# A nanobody against an M67 family peptidase

Let us begin with a methionine. It sits on a helix of our target, an M67 family peptidase from Nitrososphaerota, where the framework, CDR1 and CDR3 of our starting nanobody converge. Every structure and binding change we discuss is a computational prediction, not an observation.

The target: MSEITLLITENQIDTLIRSTKEDFPNESCSLLLGSIVDDEYHVKVLKKMENKAQSEYSFHMDSDELMKVYKWASDNGLDVVGVYHSHSEGSNPSDTDLTFMKINPVIWLIYDVSKSTYRAFLLVQDCLKEIKIKISKD

The starting nanobody: QVQLVESGGGLVQAGGSLRLSCVVSGSFFSLFPKGWYRQAPGKQRELVAAITTDGGTVYVDSVKGRFTISKDNAKKTVYLQMNSLKPEDTADYFCNLILPFFDPEEVWGQGTQVTVSS

Computed backbone of the complex, before any changes:
């Protein structure tokens, strides 16, 4: 039985965390683009997104910018495999996150700024599952 | 920017039927799920039905078996067939693409009014 896994490199993780530090105290967000092969979600490209909320407690994206990234991914043979965002405290999905996960089941990589830890989640048949993160060298 | 044009609403007797249509502008139609929403006076807008990019459908319990969502990718149009209408279905009906993230400035069409009389 294969385990659902997010595959991401050290360099990619470092890039996401650096963006979080630059945006602090506001939440940082990025789209994770790549490919999905069976239960493996391979991150190939990071797309930093503007947090329109400018808030340390929430984020939202401009619909036009998000649609352009989805179209760009499609034109380049890439899937939107996940989303990254930071929380000031805690790495569990928020109630807001869970609402969006129900409609758009991609991996949510959530960074806890206070503890410098991250966890990944996916809704599978309405059950929230914590996803294994496999980090590789570049 | 996405533009949404809803049509097909009107006044109908309880037990009647209506078919709503929504034309979605641009090249984004095939990339996202589509939904029909409704808003009764004094109520919040609520999702009624959704259709995924691969054709799967989801309905709220109050309309299951009575409403059918469908799409035509070539016409960039999403439909809502509403049968066995009840007075509680009276509302403004809106369509939209279903995006993965909240945008409080998200664009909505003008909607189409459905009034179901007793």
């Amino acid at each position: 039985m294969s385990e659902i896994t997010l595959l991401i490199t050290e360099n990619q993780i470092d890039t996401l965390i650096r963006s979080t530090k630059e945006d602090f105290p506001n939440e940082s967000c990025s789209l994770l683009l790549g490919s999905i092969v069976d239960d493996e979600y391979h991150v190939k490209v990071l797309k930093k997104m503007e947090n329109k909320a400018q808030s340390e407690y929430s984020f939202h994206m401009d619909s036009d910018e998000l649609m352009k990234v989805y179209k760009w991914a499609s034109d380049n043979g890439l899937d939107v495999v996940g989303v990254y965002h930071s929380h000031s405290e805690g790495s569990n999905p928020s109630d807001t996150d869970l609402t969006f996960m129900k409609i758009n089941p991609v991996i949510w990589l959530i960074y806890d700024v206070s503890k410098s830890t991250y966890r990944a989640f996916l809704l599978v048949q309405d059950c929230l599952k914590e996803i294994k993160i496999k980090i590789s060298k570049d | 920017q996405v533009q949404l044009v809803e049509s097909g609403g009107g006044l109908v007797q309880a037990g009647g039927s209506l078919r709503l249509s929504c034309v979605v502008s641009g090249s984004f139609f095939s990339l996202f799920p589509k939904g029909w929403y409704r808003q009764a006076p004094g109520k919040q807008r609520e999702l009624v039905a959704a259709i995924t990019t691969d054709g799967g459908t989801v309905y709220v319990d109050s309309v299951k078996g009575r409403f059918t969502i469908s799409k035509d990718n070539a016409k960039k149009t999403v439909y809502l067939q509403m049968n066995s209408l009840k007075p509680e279905d009276t509302a403004d009906y809106f369509c939209n693409l279903i995006l993965p993230f909240f945008d409080p400035e998200e664009v909505w069409g003008q909607g189409t009014q459905v009034t179901v009389s007793s």

Numbering runs sequentially along each chain, with no antibody scheme. Our methionine is target Met67. Each trial is compared with the working design, meaning the best so far.

## The Met67 helix and its neighboring loop

Applied to the starting design, S27F, L99F and E105Q are predicted to disfavor binding. Binder Phe27 rests on target Lys71, which serine only grazed, Phe99 keeps leucine's helix contacts, and position 105 still has no lasting partner. Nearby, binder Phe101 trades target Leu66 for Cys29, and binder Phe102 leaves target His60. Extra bulk may be displacing CDR3, but we cannot single out a mutation.

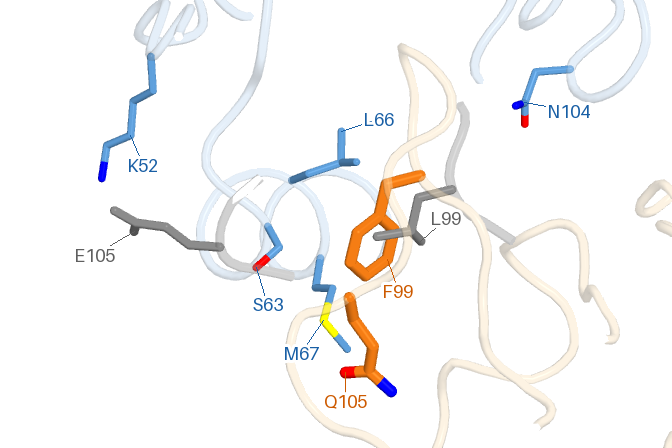
L99F and E105Q with target Ser63, Leu66 and Met67, showing old side chains in gray, new ones in orange and target residues in blue. Throughout, dashed lines are the polar contacts of just the one model drawn; the text counts only contacts that most of the models share.

With D103Q in place in CDR3, the target is predicted to be engaged better. The aspartate hydrogen-bonds to target Ser63, but lies close to the negative charge of Asp62. Glutamine gives up those bonds for one to the backbone of target Met61. Relief from repulsion plausibly makes the trade worthwhile, and we carry D103Q forward.

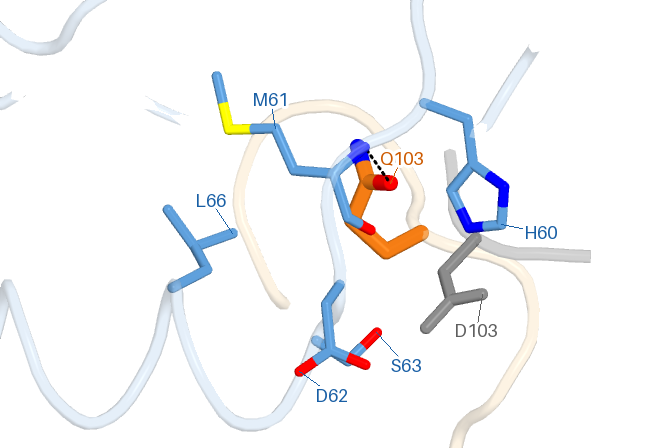
D103Q beside target Met61, Asp62 and Ser63.

## The end of CDR1 and the span of CDR3

Under P33L and E106D, predicted binding is severely impaired. Binder Pro33 nestles against target Ile103 and Asn104, while binder Glu106 has no regular partner. The variant cannot be placed reliably on the target, so we have no new contacts to read.

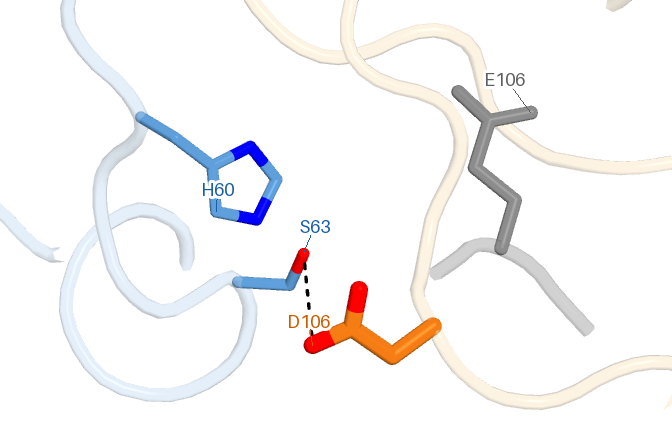
E106D with target His60 and Ser63.

Relative to the working design, a variant with L97Y, Q103D and E106D is expected to bind far worse. Binder Tyr97 leans on target Met67, and position 103 exchanges target Met61 for His60. Binder Asp106 hydrogen-bonds to target Ser63 but brings negative charge near Asp62, while binder Pro100 loses target Leu66 and Tyr70. Repulsion and lost packing could both contribute.

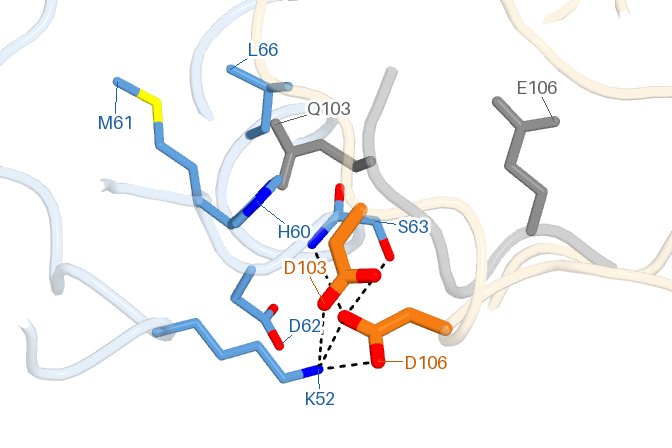
Q103D and E106D near target His60, Met61, Asp62 and Ser63.

Swapped in alone, P33L sharply impairs computed binding. Again no dependable pose emerges, so this mutation is enough without E106D. Proline's compact ring may both shape the end of CDR1 and fit against target Ile103 in a way leucine cannot.

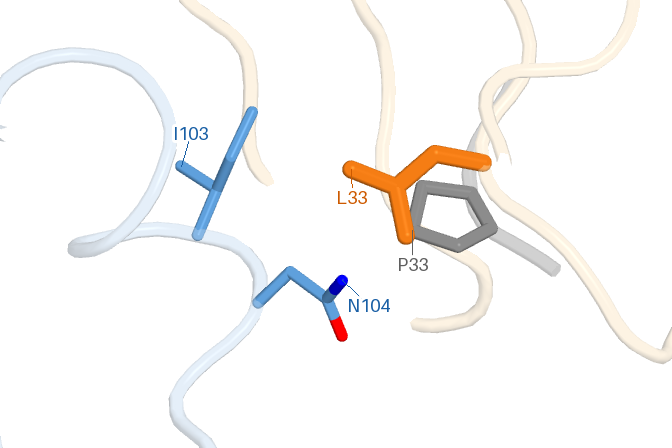
P33L beside target Ile103 and Asn104.

Applied together in CDR3, L97G, F101S and Q103R strongly disfavor predicted binding. In the working design, binder Phe101 fills a hydrophobic pocket of target Leu31, Met61, Leu66, Val83 and Trp108. Small, polar serine should suit it poorly. But glycine may also loosen the loop, and arginine replaces a hydrogen-bonding glutamine. The variant's pose is too uncertain to separate these effects.

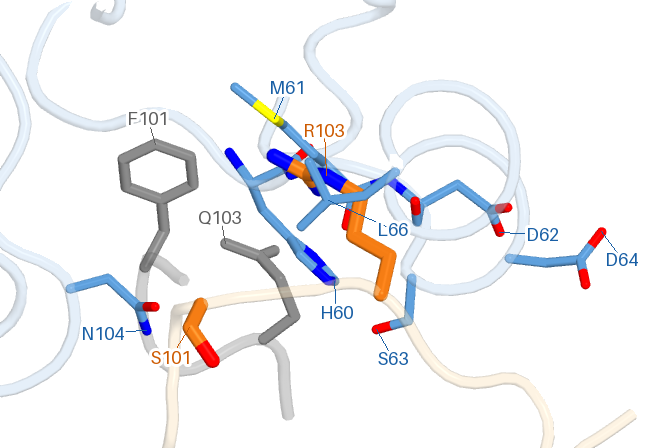
F101S and Q103R laid onto the earlier design's pose, near target His60, Met61, Asp62 and Leu66.

With only L97Y in place, modelled engagement of the target is far worse. Tyrosine lies against target Met67, which leucine merely brushes, and binder Thr52 reaches target Ile103. Yet binder Pro100 loses target Asn104, and binder Phe102 loses target Phe100. Perhaps this version of CDR3 cannot accommodate a ring at its base without disturbing its tip.

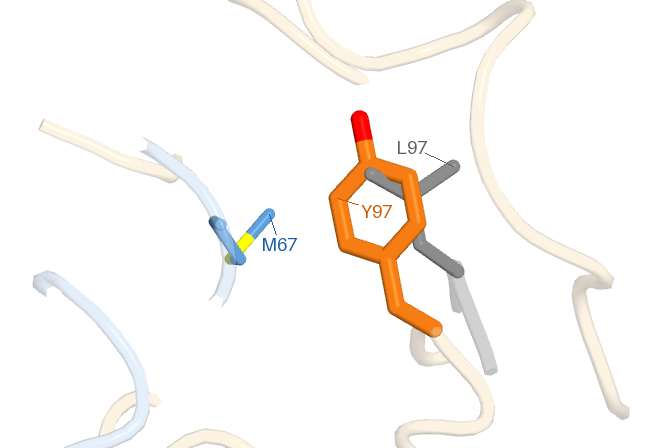
L97Y beside target Met67.

## CDR3 along target His60 and Met61

Under S27G and F102V, predicted binding is improved. Glycine drops serine's faint contact with target Lys71. Binder Val102 meets target Ser63 and Leu66, whereas phenylalanine met target Phe100. Its neighbors adjust: binder Phe101 leaves target Leu66, gaining Phe59 and a backbone-to-backbone hydrogen bond with Met61, and binder Gln103 moves from target Met61 to His60. The smaller valine may let the tip seat better, though neither mutation is tested alone. Both join the working design.

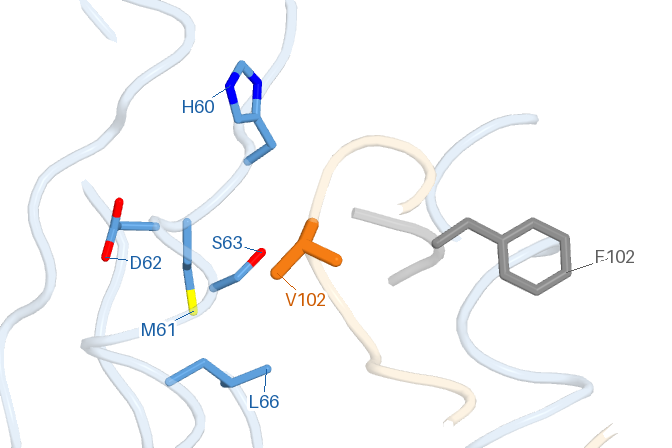
F102V near target Met61, Ser63 and Leu66, with the old binder laid onto the new pose.

Relative to this design, Q103E is expected to bind about the same. Glutamine and glutamate both rest against target His60. With no close approach to target Asp62, a negative charge seems tolerable here. We keep glutamine.

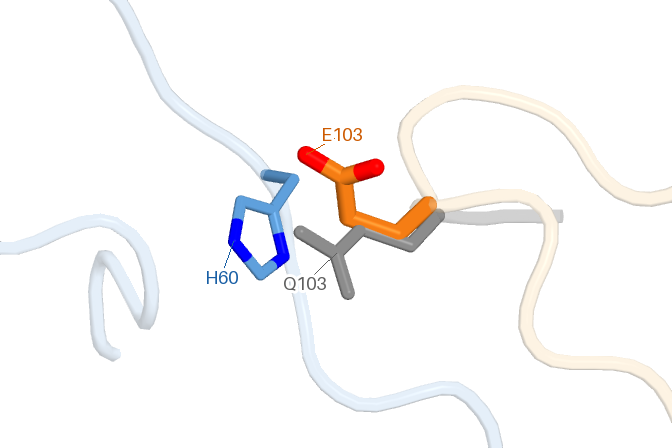
Q103E beside target His60.

Swapped into the current working design, L97Y, Q103D and E106D boost predicted binding. Binder Tyr97 makes fuller contact with target Met67, binder Asp103 stays on target His60, and binder Phe28 gains target Lys68. Binder Asp106, like the glutamate it replaces, has no lasting contact, so this time it avoids target Asp62.

Notice that these same mutations fared far worse earlier. The backgrounds differ only by S27G and F102V, which may have arranged the loop to accept them. We carry all three forward without crediting any one.

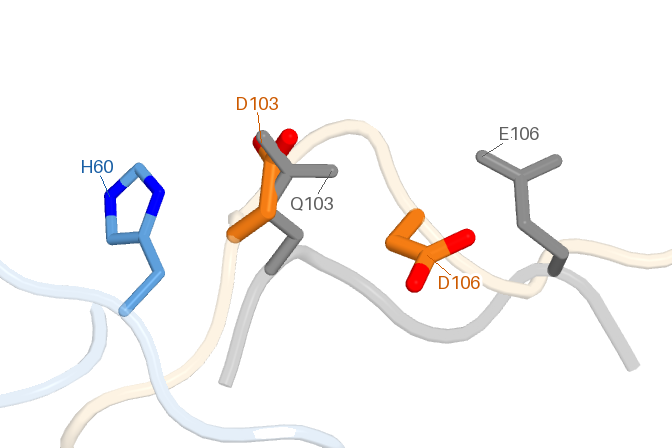
Q103D and E106D with target His60.

## The target's Ile103 patch and Trp108 pocket

Applied to the working design, P33A and T52K disfavor computed binding. Binder Pro33 touches target Phe100 and Ile103, and Thr52, in CDR2, touches that same isoleucine. Neither replacement holds a contact. Alanine may be too small, and charged lysine ill suited to this nonpolar patch.

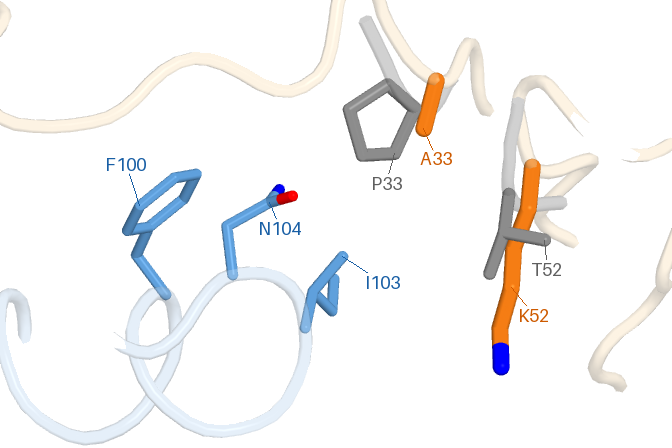
P33A and T52K near target Phe100, Ile103 and Asn104.

With P33F, P100F and F101M in place, the target is predicted to be engaged far worse. Before the change, binder Pro100 bridges target Leu66 and Phe100, with binder Pro33 on the patch and Phe101 in the pocket. The variant yields no trustworthy pose. We can only suspect that bulky rings replacing rigid prolines distort the loops, or that methionine fits the pocket poorly.

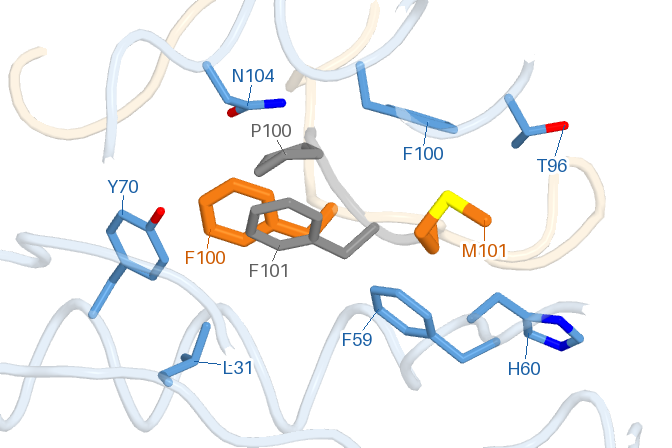
F101M and P100F with target Leu31, Phe59, Tyr70 and Phe100.

Under F101L alone, predicted binding is impaired. Leucine preserves the backbone hydrogen bonds to target Met61 and Asp97 and still touches Met61, Val83 and Trp108. It no longer reaches target Leu31 or Phe59. Hydrophobicity alone seems insufficient: the pocket apparently rewards the size and flat shape of the aromatic ring.

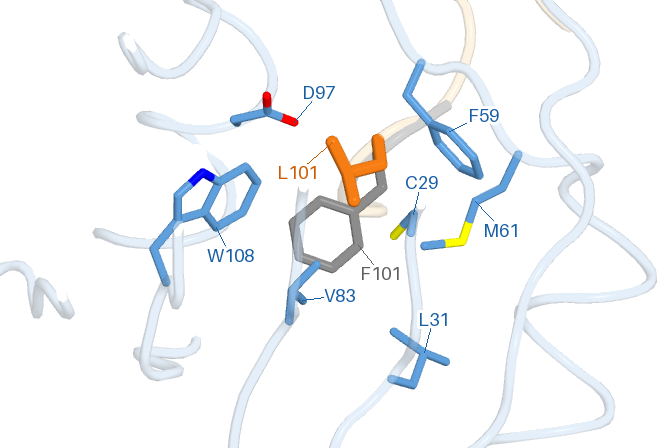
F101L among target Leu31, Phe59, Met61, Val83 and Trp108.

## CDR1 on the Met67 helix

Relative to the working design, F28L with F32P is expected to bind far worse. Binder Leu28 keeps target Met67 and Lys71 but exchanges Lys68 for Tyr70, while binder Pro32 retains target Met67 and Tyr70. The pose shifts, however. Despite new contacts elsewhere, binder Val2, Leu31 and Pro33 lose target Met67, Lys71 and Phe100, respectively. Lost aromatic surface or proline's backbone constraint could be responsible.

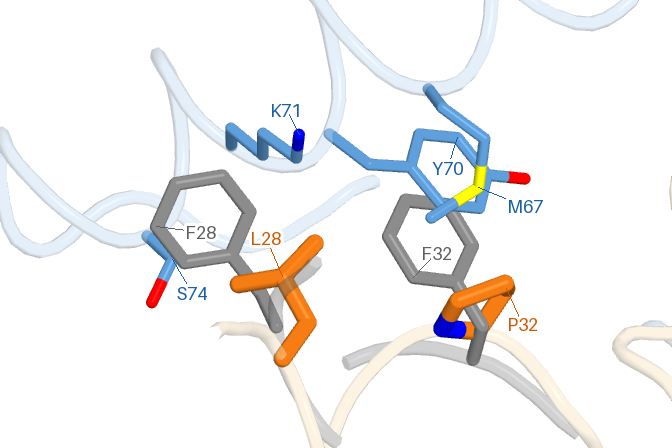
F28L and F32P near target Met67, Tyr70 and Lys71, with the old binder laid onto the new pose.

Swapped into the working design, F28K and D103R greatly impair modelled binding. Binder Phe28 lies across target Met67, Lys68 and Lys71, whereas lysine only skims Met67. Binder Arg103 keeps aspartate's contact with target His60. A positive charge beside the target's lysines is the more visible liability, though arginine may contribute too.

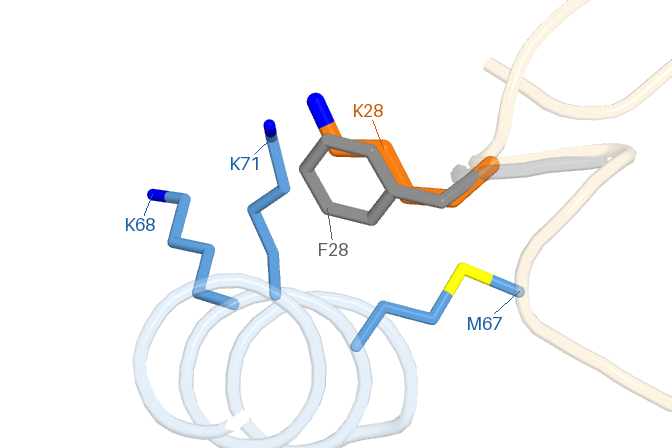
F28K beside target Met67, Lys68 and Lys71.

## The whole interface

Our best design carries S27G, L97Y, F102V and E106D, with position 103 back at aspartate. It is predicted to bind far better than the start, with a confidently modelled interface.

Its sequence: QVQLVESGGGLVQAGGSLRLSCVVSGGFFSLFPKGWYRQAPGKQRELVAAITTDGGTVYVDSVKGRFTISKDNAKKTVYLQMNSLKPEDTADYFCNYILPFVDPEDVWGQGTQVTVSS

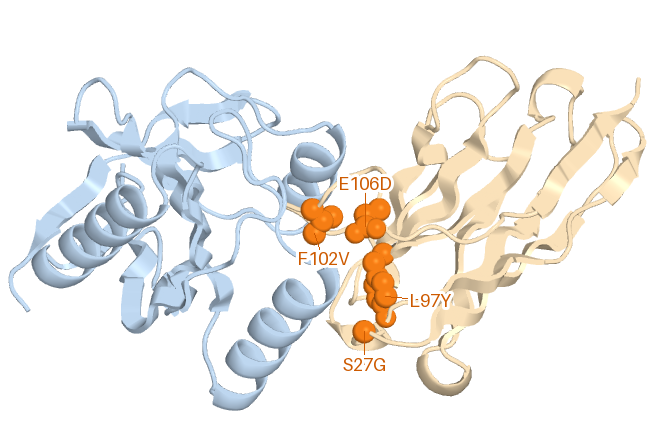
The final complex, with the target pale blue, the binder pale orange and side chains that differ from the start as orange spheres.

So what does this target want? The predictions favor phenylalanine at binder position 101, filling the Trp108 pocket while its backbone pairs with target Met61. They favor nonpolar cover over target Met67 and its helix, supplied by binder Phe28, Phe32 and Leu99. Around target Phe100 and Ile103, they favor the binder's compact Pro33, Thr52 and Pro100.

Other preferences depend on context. On the binder, valine at 102 is favored together with glycine at 27, and Tyr97 appears in an improved design only alongside those and Asp103 and Asp106. An acid at binder position 103 seems acceptable against target His60, provided it stays clear of Asp62. The predictions argue against shrinking the pocket residue, replacing binder Pro33, stripping CDR1 of its aromatic rings, or setting like charges beside target Asp62, Lys68 and Lys71.